The starting design is a 94-residue minibinder modelled against the catalytic subunit of a bacterial molybdopterin synthase.

Target: MCDVRETPLDVDEVLAAVKRPDAGAVALFVGDVRDHNAGQRVTLLEYEAYVSMAIAEMRRIVAELEAELPNTRLAAVHRIGKLRVGDTAILCAASSPHRAEAFQAGRALIDRIKERVPVWKREHGNEGPYWVGWEDARVPPPEQRKG

Starting binder: QKAEFKKVFKGLDFKGDKAKVKVSKKSLLKVVQNIARRVEETQKEDPDIPPIDVEIEDDDDDDDFTVTVTGDPEAAKQMMKFLVYKAMERLREQ

In silico complex, binder last:
């Protein structure tokens, strides 16, 4: 299971997706929105994604890892849109017969998603929204910023 | 950091089916090339992805290169946002 959605993420759904009769171990990663970024207090984070590419790339990562670790099953779901402190932005799960491979696969899944999957964040502070990186690149052509 | 960003990414333009930027730092070329290659591979495997083309123009006489993304307007825009985001991430690691 690989998905990108705007609705709150469900831990039970992700755990069910990796359940197997011969898997005695499941590793779960929960990535939540924190209250700080780059020395600035954050009240809201907005995630954007190239959704079709993001889902396709997540599926490729899962296939690669399942081939490298053939007794594992993996799932990942990323939330996009406006998230508040404490909201879950990403869930990753990996099952295997034993805990060592579950943690190994889970760690690799998180790392490769961060490296390859086109999801990025726009931070919202007291002074309004700004993009991490290039402000103009993340905002539509700026003839007027106010509608 | 806004000033540093604008020194490196110049002339960012989104017009219809095309997004274009000049990157004034050759050390970022490999990152952009790797992303472009991966995108091409992924599009081949998934027909639900609207097609785009990433063109990189590297003049050996300049310290810059130009990235042009052409295709579905929304996909080209999103791809350029991702490219710039990853290039900035690489720059901050230095």
């Amino acid at each position: 299971m690989c998905d990108v959605r705007e609705t709150p993420l469900d831990v039970d759904e992700v755990l069910a997706a990796v359940k197997r009769p011969d898997a005695g171990a499941v590793a779960l990663f929960v990535g939540d929105v924190r209250d700080h970024n780059a020395g600035q207090r954050v009240t809201l984070l907005e995630y954007e994604a190239y959704v079709s590419m993001a889902i396709a790339e997540m599926r490729r990562i899962v296939a690669e890892l399942e081939a490298e670790l053939p007794n594992t099953r993996l799932a990942a779901v990323h939330r996009i849109g406006k998230l508040r402190v404490g909201d879950t932005a990403i869930l990753c799960a990996a099952s295997s017969p034993h805990r060592a491979e579950a943690f190994q696969a889970g760690r690799a899944l998180i790392d490769r998603i961060k490296e390859r999957v086109p999801v990025w964040k726009r931070e919202h502070g007291n002074e309004g929204p700004y993009w991490v990186g290039w402000e103009d690149a993340r905002v539509p052509p700026p003839e007027q910023r106010k509608g | 950091q806004k000033a540093e960003f604008k020194k490196v990414f110049k002339g960012l333009d989104f017009k219809g089916d095309k997004a274009k930027v000049k990157v004034s730092k050759k050390s970022l070329l490999k990152v952009v090339q790797n992303i472009a290659r991966r995108v091409e591979e992924t599009q081949k495997e998934d027909p639900d992805i609207p097609p785009i083309d990433v063109e990189i123009e590297d003049d050996d006489d300049d310290d810059d290169f130009t990235v042009t993304v052409t295709g579905d307007p929304e996909a080209a825009k999103q791809m350029m946002k991702f490219l710039v985001y990853k290039a900035m991430e690489r720059l901050r690691e230095q």

The binder's second helix lies against the target helix bearing M53, A56, E57 and R60. Its third helix crosses the target's Y50, V117, P118 and W120, while its first helix reaches the target's W134 loop. All structures here are computed, and each effect on binding reflects a model's judgement of the interface, not a measurement. Every mutant is compared with the parent, the best design up to that point.

## Positions 2 and 92

The first mutant combines K to G at position 2 with R to M at position 92. Neither helical residue touches the target consistently. Predicted binding is essentially unchanged, so the parent stays. The new residues make no lasting contact either, which probably explains the indifference, although the pose shifts.

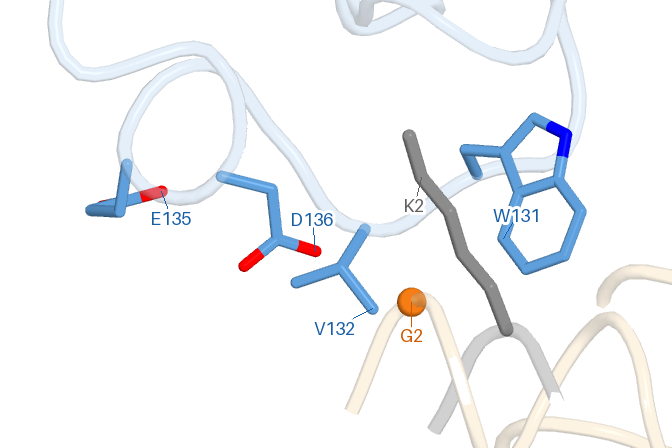
K to G at position 2 near target W131, V132, E135 and D136, with the old side chain gray, the new one orange and target residues blue. Only one of the repeated predictions is pictured each time, with dashes for its possible hydrogen bonds; a bond that most other predictions lack is treated as absent in the text.

## Positions 75 and 78

In the third helix, the replacements are A to M at position 75 and Q to F at position 78. Both original residues rest on the target's Y50, and Q78 also meets its W120. This mutant comes out behind in the prediction and is dropped. The new side chains keep those partners, but the binder moves and its V39 leaves the target's M53. Extra bulk may be displacing the helix, though either replacement could be responsible.

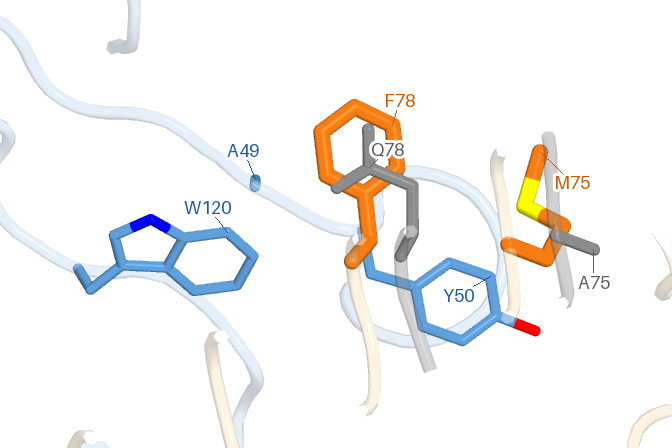
Q to F at position 78 and A to M at position 75, with target A49, Y50 and W120.

## Positions 5 and 82

Next come F to I at position 5 and F to I at position 82. The binder's F5 touches the target's W134, while F82 lies against the target's V117, P118 and W120. Predicted affinity falls sharply, and the mutant is discarded. The model cannot place it with confidence, leaving no contacts to interpret. A smaller, branched isoleucine plausibly fails to cover the hydrophobic patch under F82, but the loss at position 5 may also matter.

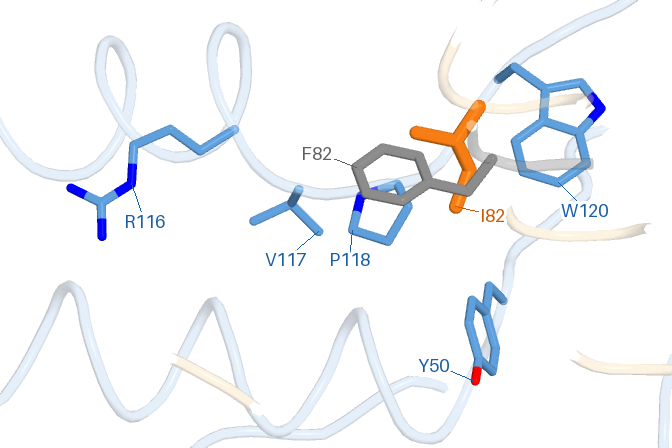
F to I at position 82, with target Y50, R116, V117, P118 and W120.

## Position 41

E to K at position 41 reverses a second-helix charge that forms a salt bridge with the target's R60. The mutant ranks about level with the parent, which is kept. In a shifted pose, the lysine lies against R60 despite their like charges. This salt bridge seems dispensable, perhaps because the binder's E45 also pairs with R60.

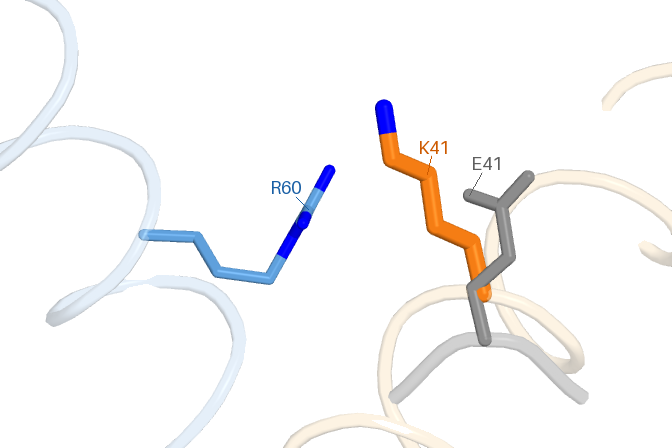
E to K at position 41, beside target R60.

## Position 46

In the loop after the second helix, D to S at position 46 alters a residue resting on the target's A56. Predicted binding is stronger, and this mutant becomes the parent. The serine only grazes A56. The binder resettles, bringing its E45 against the target's R60 and its F5 to the target's P129, while some other contacts lapse. A small, neutral residue may sit more easily than a carboxylate beside a nonpolar alanine.

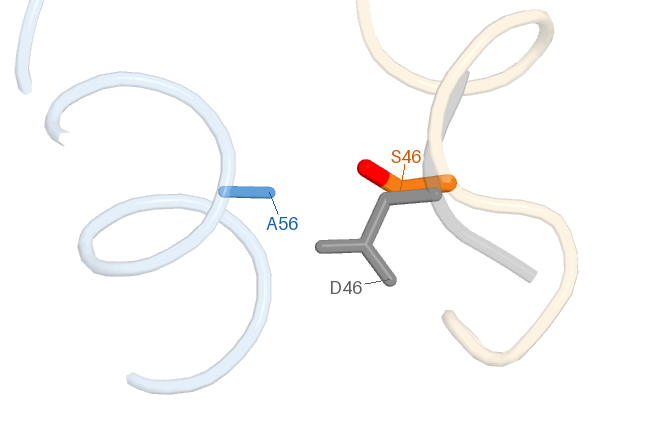
D to S at position 46 near target A56, with the old binder laid onto the new pose.

## Position 86

The binder's K86, in the third helix, hydrogen-bonds to the backbone of the target's K114. With K to H at position 86, the design ranks worse and is set aside. Histidine bonds to the backbone of the target's E115 instead and rests against that residue. Lysine's reach and positive charge probably suit the backbone carbonyls at this helix end better.

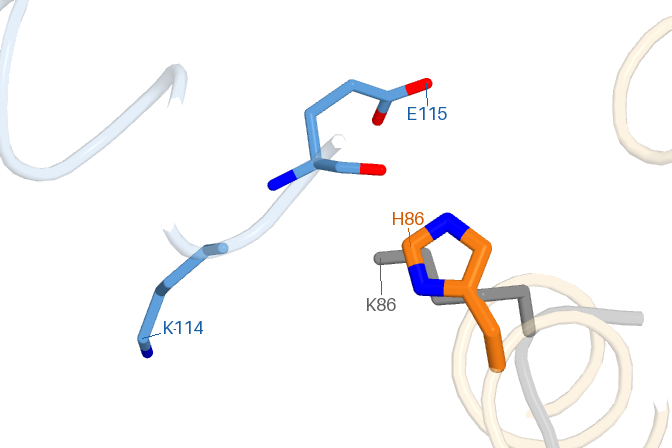
K to H at position 86, with target K114 and E115.

## Positions 5 and 14

This mutant pairs F to Y at position 5 with F to Y at position 14. The binder's F5 now touches the target's P129 and W131, while F14, in the first strand, has no regular partner. The prediction hardly changes, and the parent stands. Y5 keeps the same partners and Y14 gains none, suggesting that the rings have room for a hydroxyl.

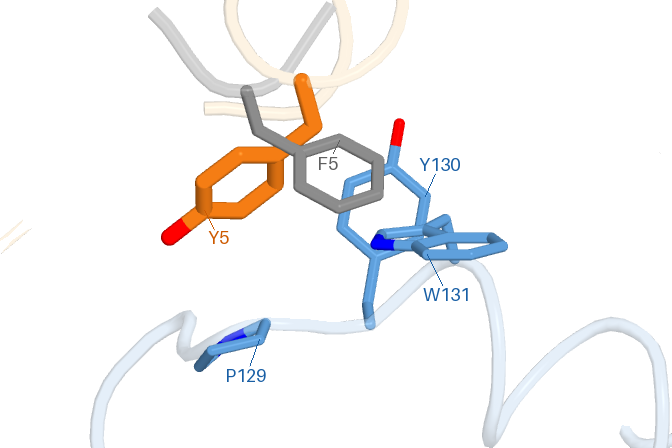
F to Y at position 5, with target P129, Y130 and W131.

## Position 45

E to S at position 45 shortens a second-helix residue that lies against the target's R60 and forms a salt bridge with it. Predicted affinity holds about steady, and the replacement is not adopted. Serine scarcely reaches R60. Exposed salt bridges often contribute little because water competes for both charges, which may be the case here.

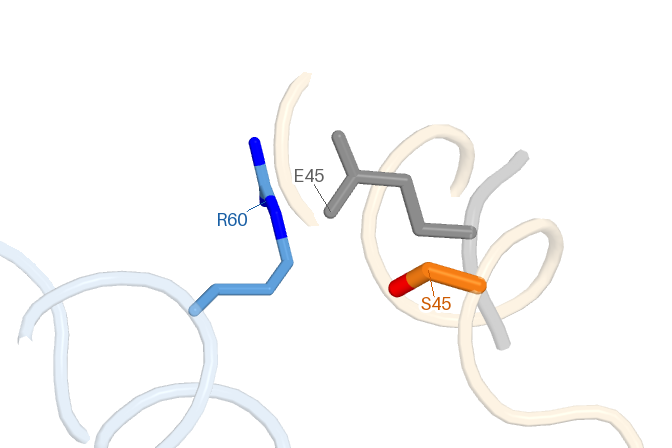
E to S at position 45, beside target R60.

## Positions 79 and 85

The third helix receives M to F at position 79 and Y to F at position 85. M79 touches the target's Y50 and M53, and Y85 lies on the target's W120. Predicted binding is weaker, so neither is kept. F79 retains Y50 but loses M53, while F85 retains W120 and adds the target's Y130. A rigid ring may fit less well than flexible methionine, although the missing hydroxyl at position 85 could also contribute.

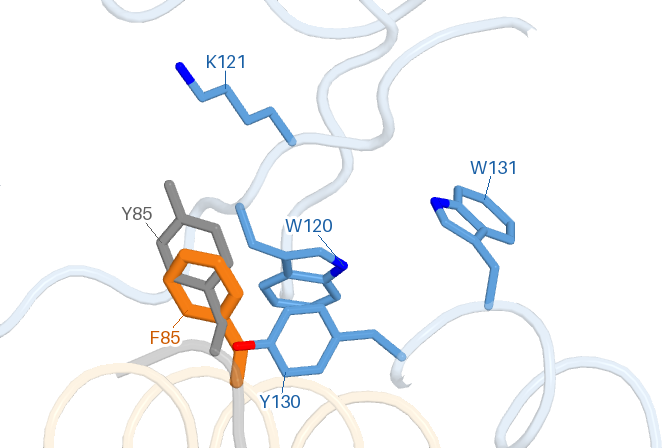
Y to F at position 85, with target W120, K121, Y130 and W131.

## Position 49

I to L at position 49 reshapes a loop residue touching the target's S52, M53 and A56. The ranking is much the same, and the parent remains. Leucine keeps these partners, and the binder's R38 gains a salt bridge with the target's E115. Either aliphatic shape apparently covers this spot.

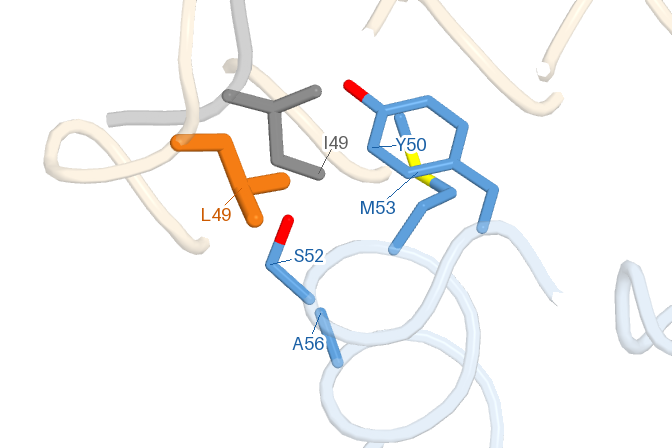
I to L at position 49, with target Y50, S52, M53 and A56.

## Positions 6 and 75

Here K to R at position 6 accompanies A to D at position 75. K6, in the first helix, has no persistent target contact, while A75 touches the target's Y50. The mutant comes out ahead in the prediction, and both replacements pass into the new parent. R6 stays free of the target, D75 still meets Y50, and the pose shifts, shedding some contacts. These changes do not explain the gain. Aspartate can stabilize the beginning of a helix, but neither replacement can be credited alone.

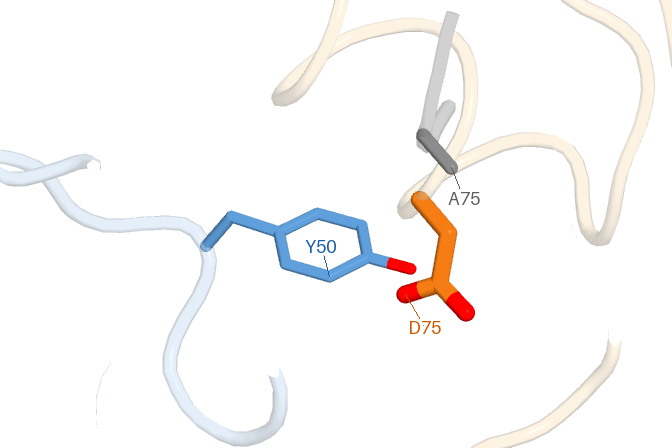
A to D at position 75, beside target Y50.

## Position 45 in the new parent

E to S at position 45 is now made in this background, where the glutamate still rests on the target's R60 and pairs with its charge. Predicted binding shows no real change, so E45 stays. Serine again makes only marginal contact, supporting the idea that this salt bridge is individually expendable.

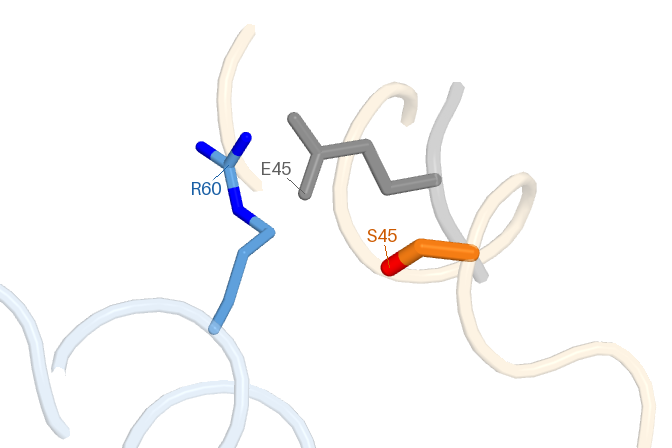
E to S at position 45 in the new parent, with target R60.

## Positions 38 and 42

The second helix takes R to K at position 38 and T to Y at position 42. R38 lies against the target's E57 and similarly charged R116. T42 touches the target's M53 and A56 and hydrogen-bonds to its E57 and R60. The mutant ranks worse and is not carried forward. K38 loses steady contact, and Y42 leans on M53, E57 and R60 without the hydrogen bonds. The binder shifts, breaking its E41 salt bridge to R60. Tyrosine may be too large here, though losing the arginine could matter too.

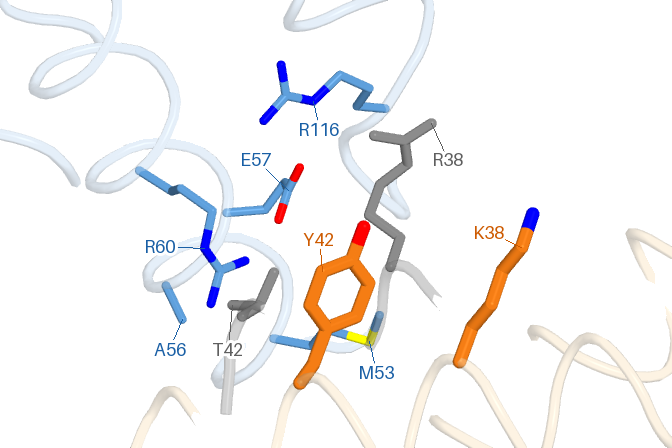
T to Y at position 42 and R to K at position 38, with target M53, A56, E57, R60 and R116.

## Position 79

M to W at position 79 enlarges a side chain that, in this parent, rests on the target's Y50. The mutant falls far behind in the prediction and is dropped. Tryptophan still touches Y50, but the pose changes, separating the binder's Q78 from the target's W120 and its R38 from the target's E57. Together with the earlier phenylalanine mutant, this suggests a space poorly suited to aromatic rings.

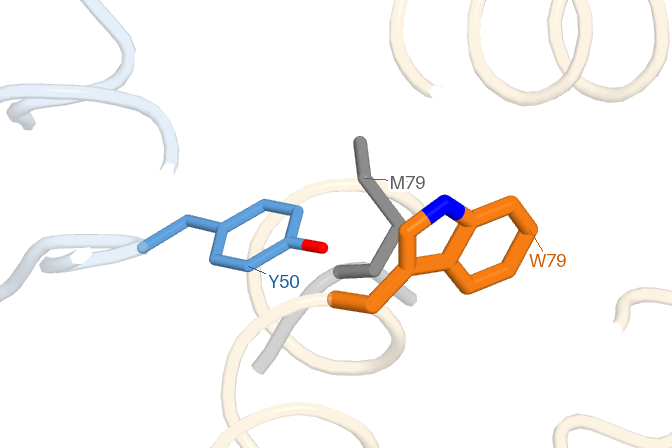
M to W at position 79, beside target Y50.

## Position 84

V to I at position 84 adds a carbon to a third-helix residue that no longer contacts the target reliably. Predicted affinity is about the same, and the parent is retained. The pose shifts, but isoleucine finds no steady partner either, which likely explains the result.

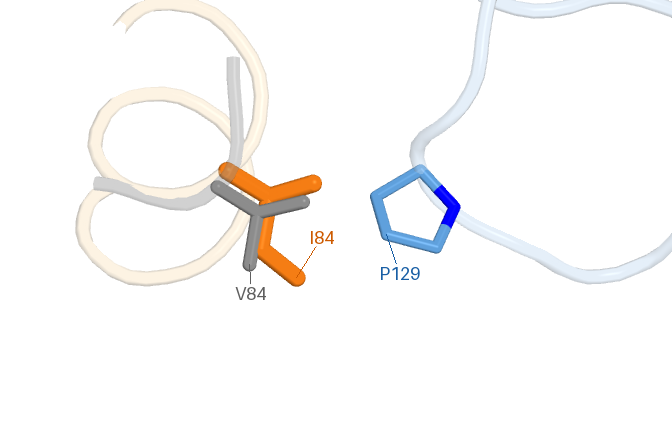
V to I at position 84, near target P129.

## What the target asks of a binder

The best design carries D to S at position 46, K to R at position 6 and A to D at position 75. It ranks better than the start, and its interface is predicted with confidence.

Final binder: QKAEFRKVFKGLDFKGDKAKVKVSKKSLLKVVQNIARRVEETQKESPDIPPIDVEIEDDDDDDDFTVTVTGDPEDAKQMMKFLVYKAMERLREQ

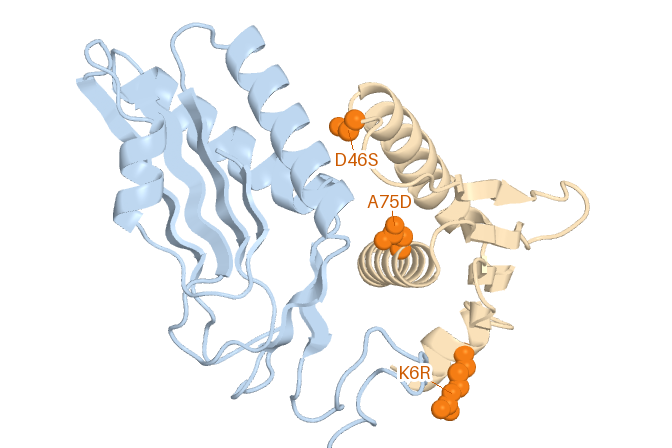
The whole final complex, with the target pale blue, the binder pale orange and side chains that differ from the start as orange spheres.

The predictions favor a third helix fitted closely to the target's Y50, V117, P118 and W120. The clearest preferences there are flexible methionine over tryptophan at binder position 79, and lysine over histidine at 86 for reaching the target's backbone. The binder's Q78, F82 and Y85 also cover this surface and are sensible to keep, although they were only replaced in pairs of changes. The binder's K81 forms a salt bridge with the target's E48 but is untested.

Against the target's M53 to R60 stretch, the predictions favor serine over aspartate at binder position 46 and accept isoleucine or leucine at 49. Evidence from a paired replacement supports keeping the binder's R38 and its small, hydrogen-bonding T42. Either salt bridge to the target's R60, from binder position 41 or 45, can be given up singly. The main things to avoid appear to be added bulk at binder positions 42, 78 and 79, and loss of the aromatic ring at 82, with only position 79 tested on its own.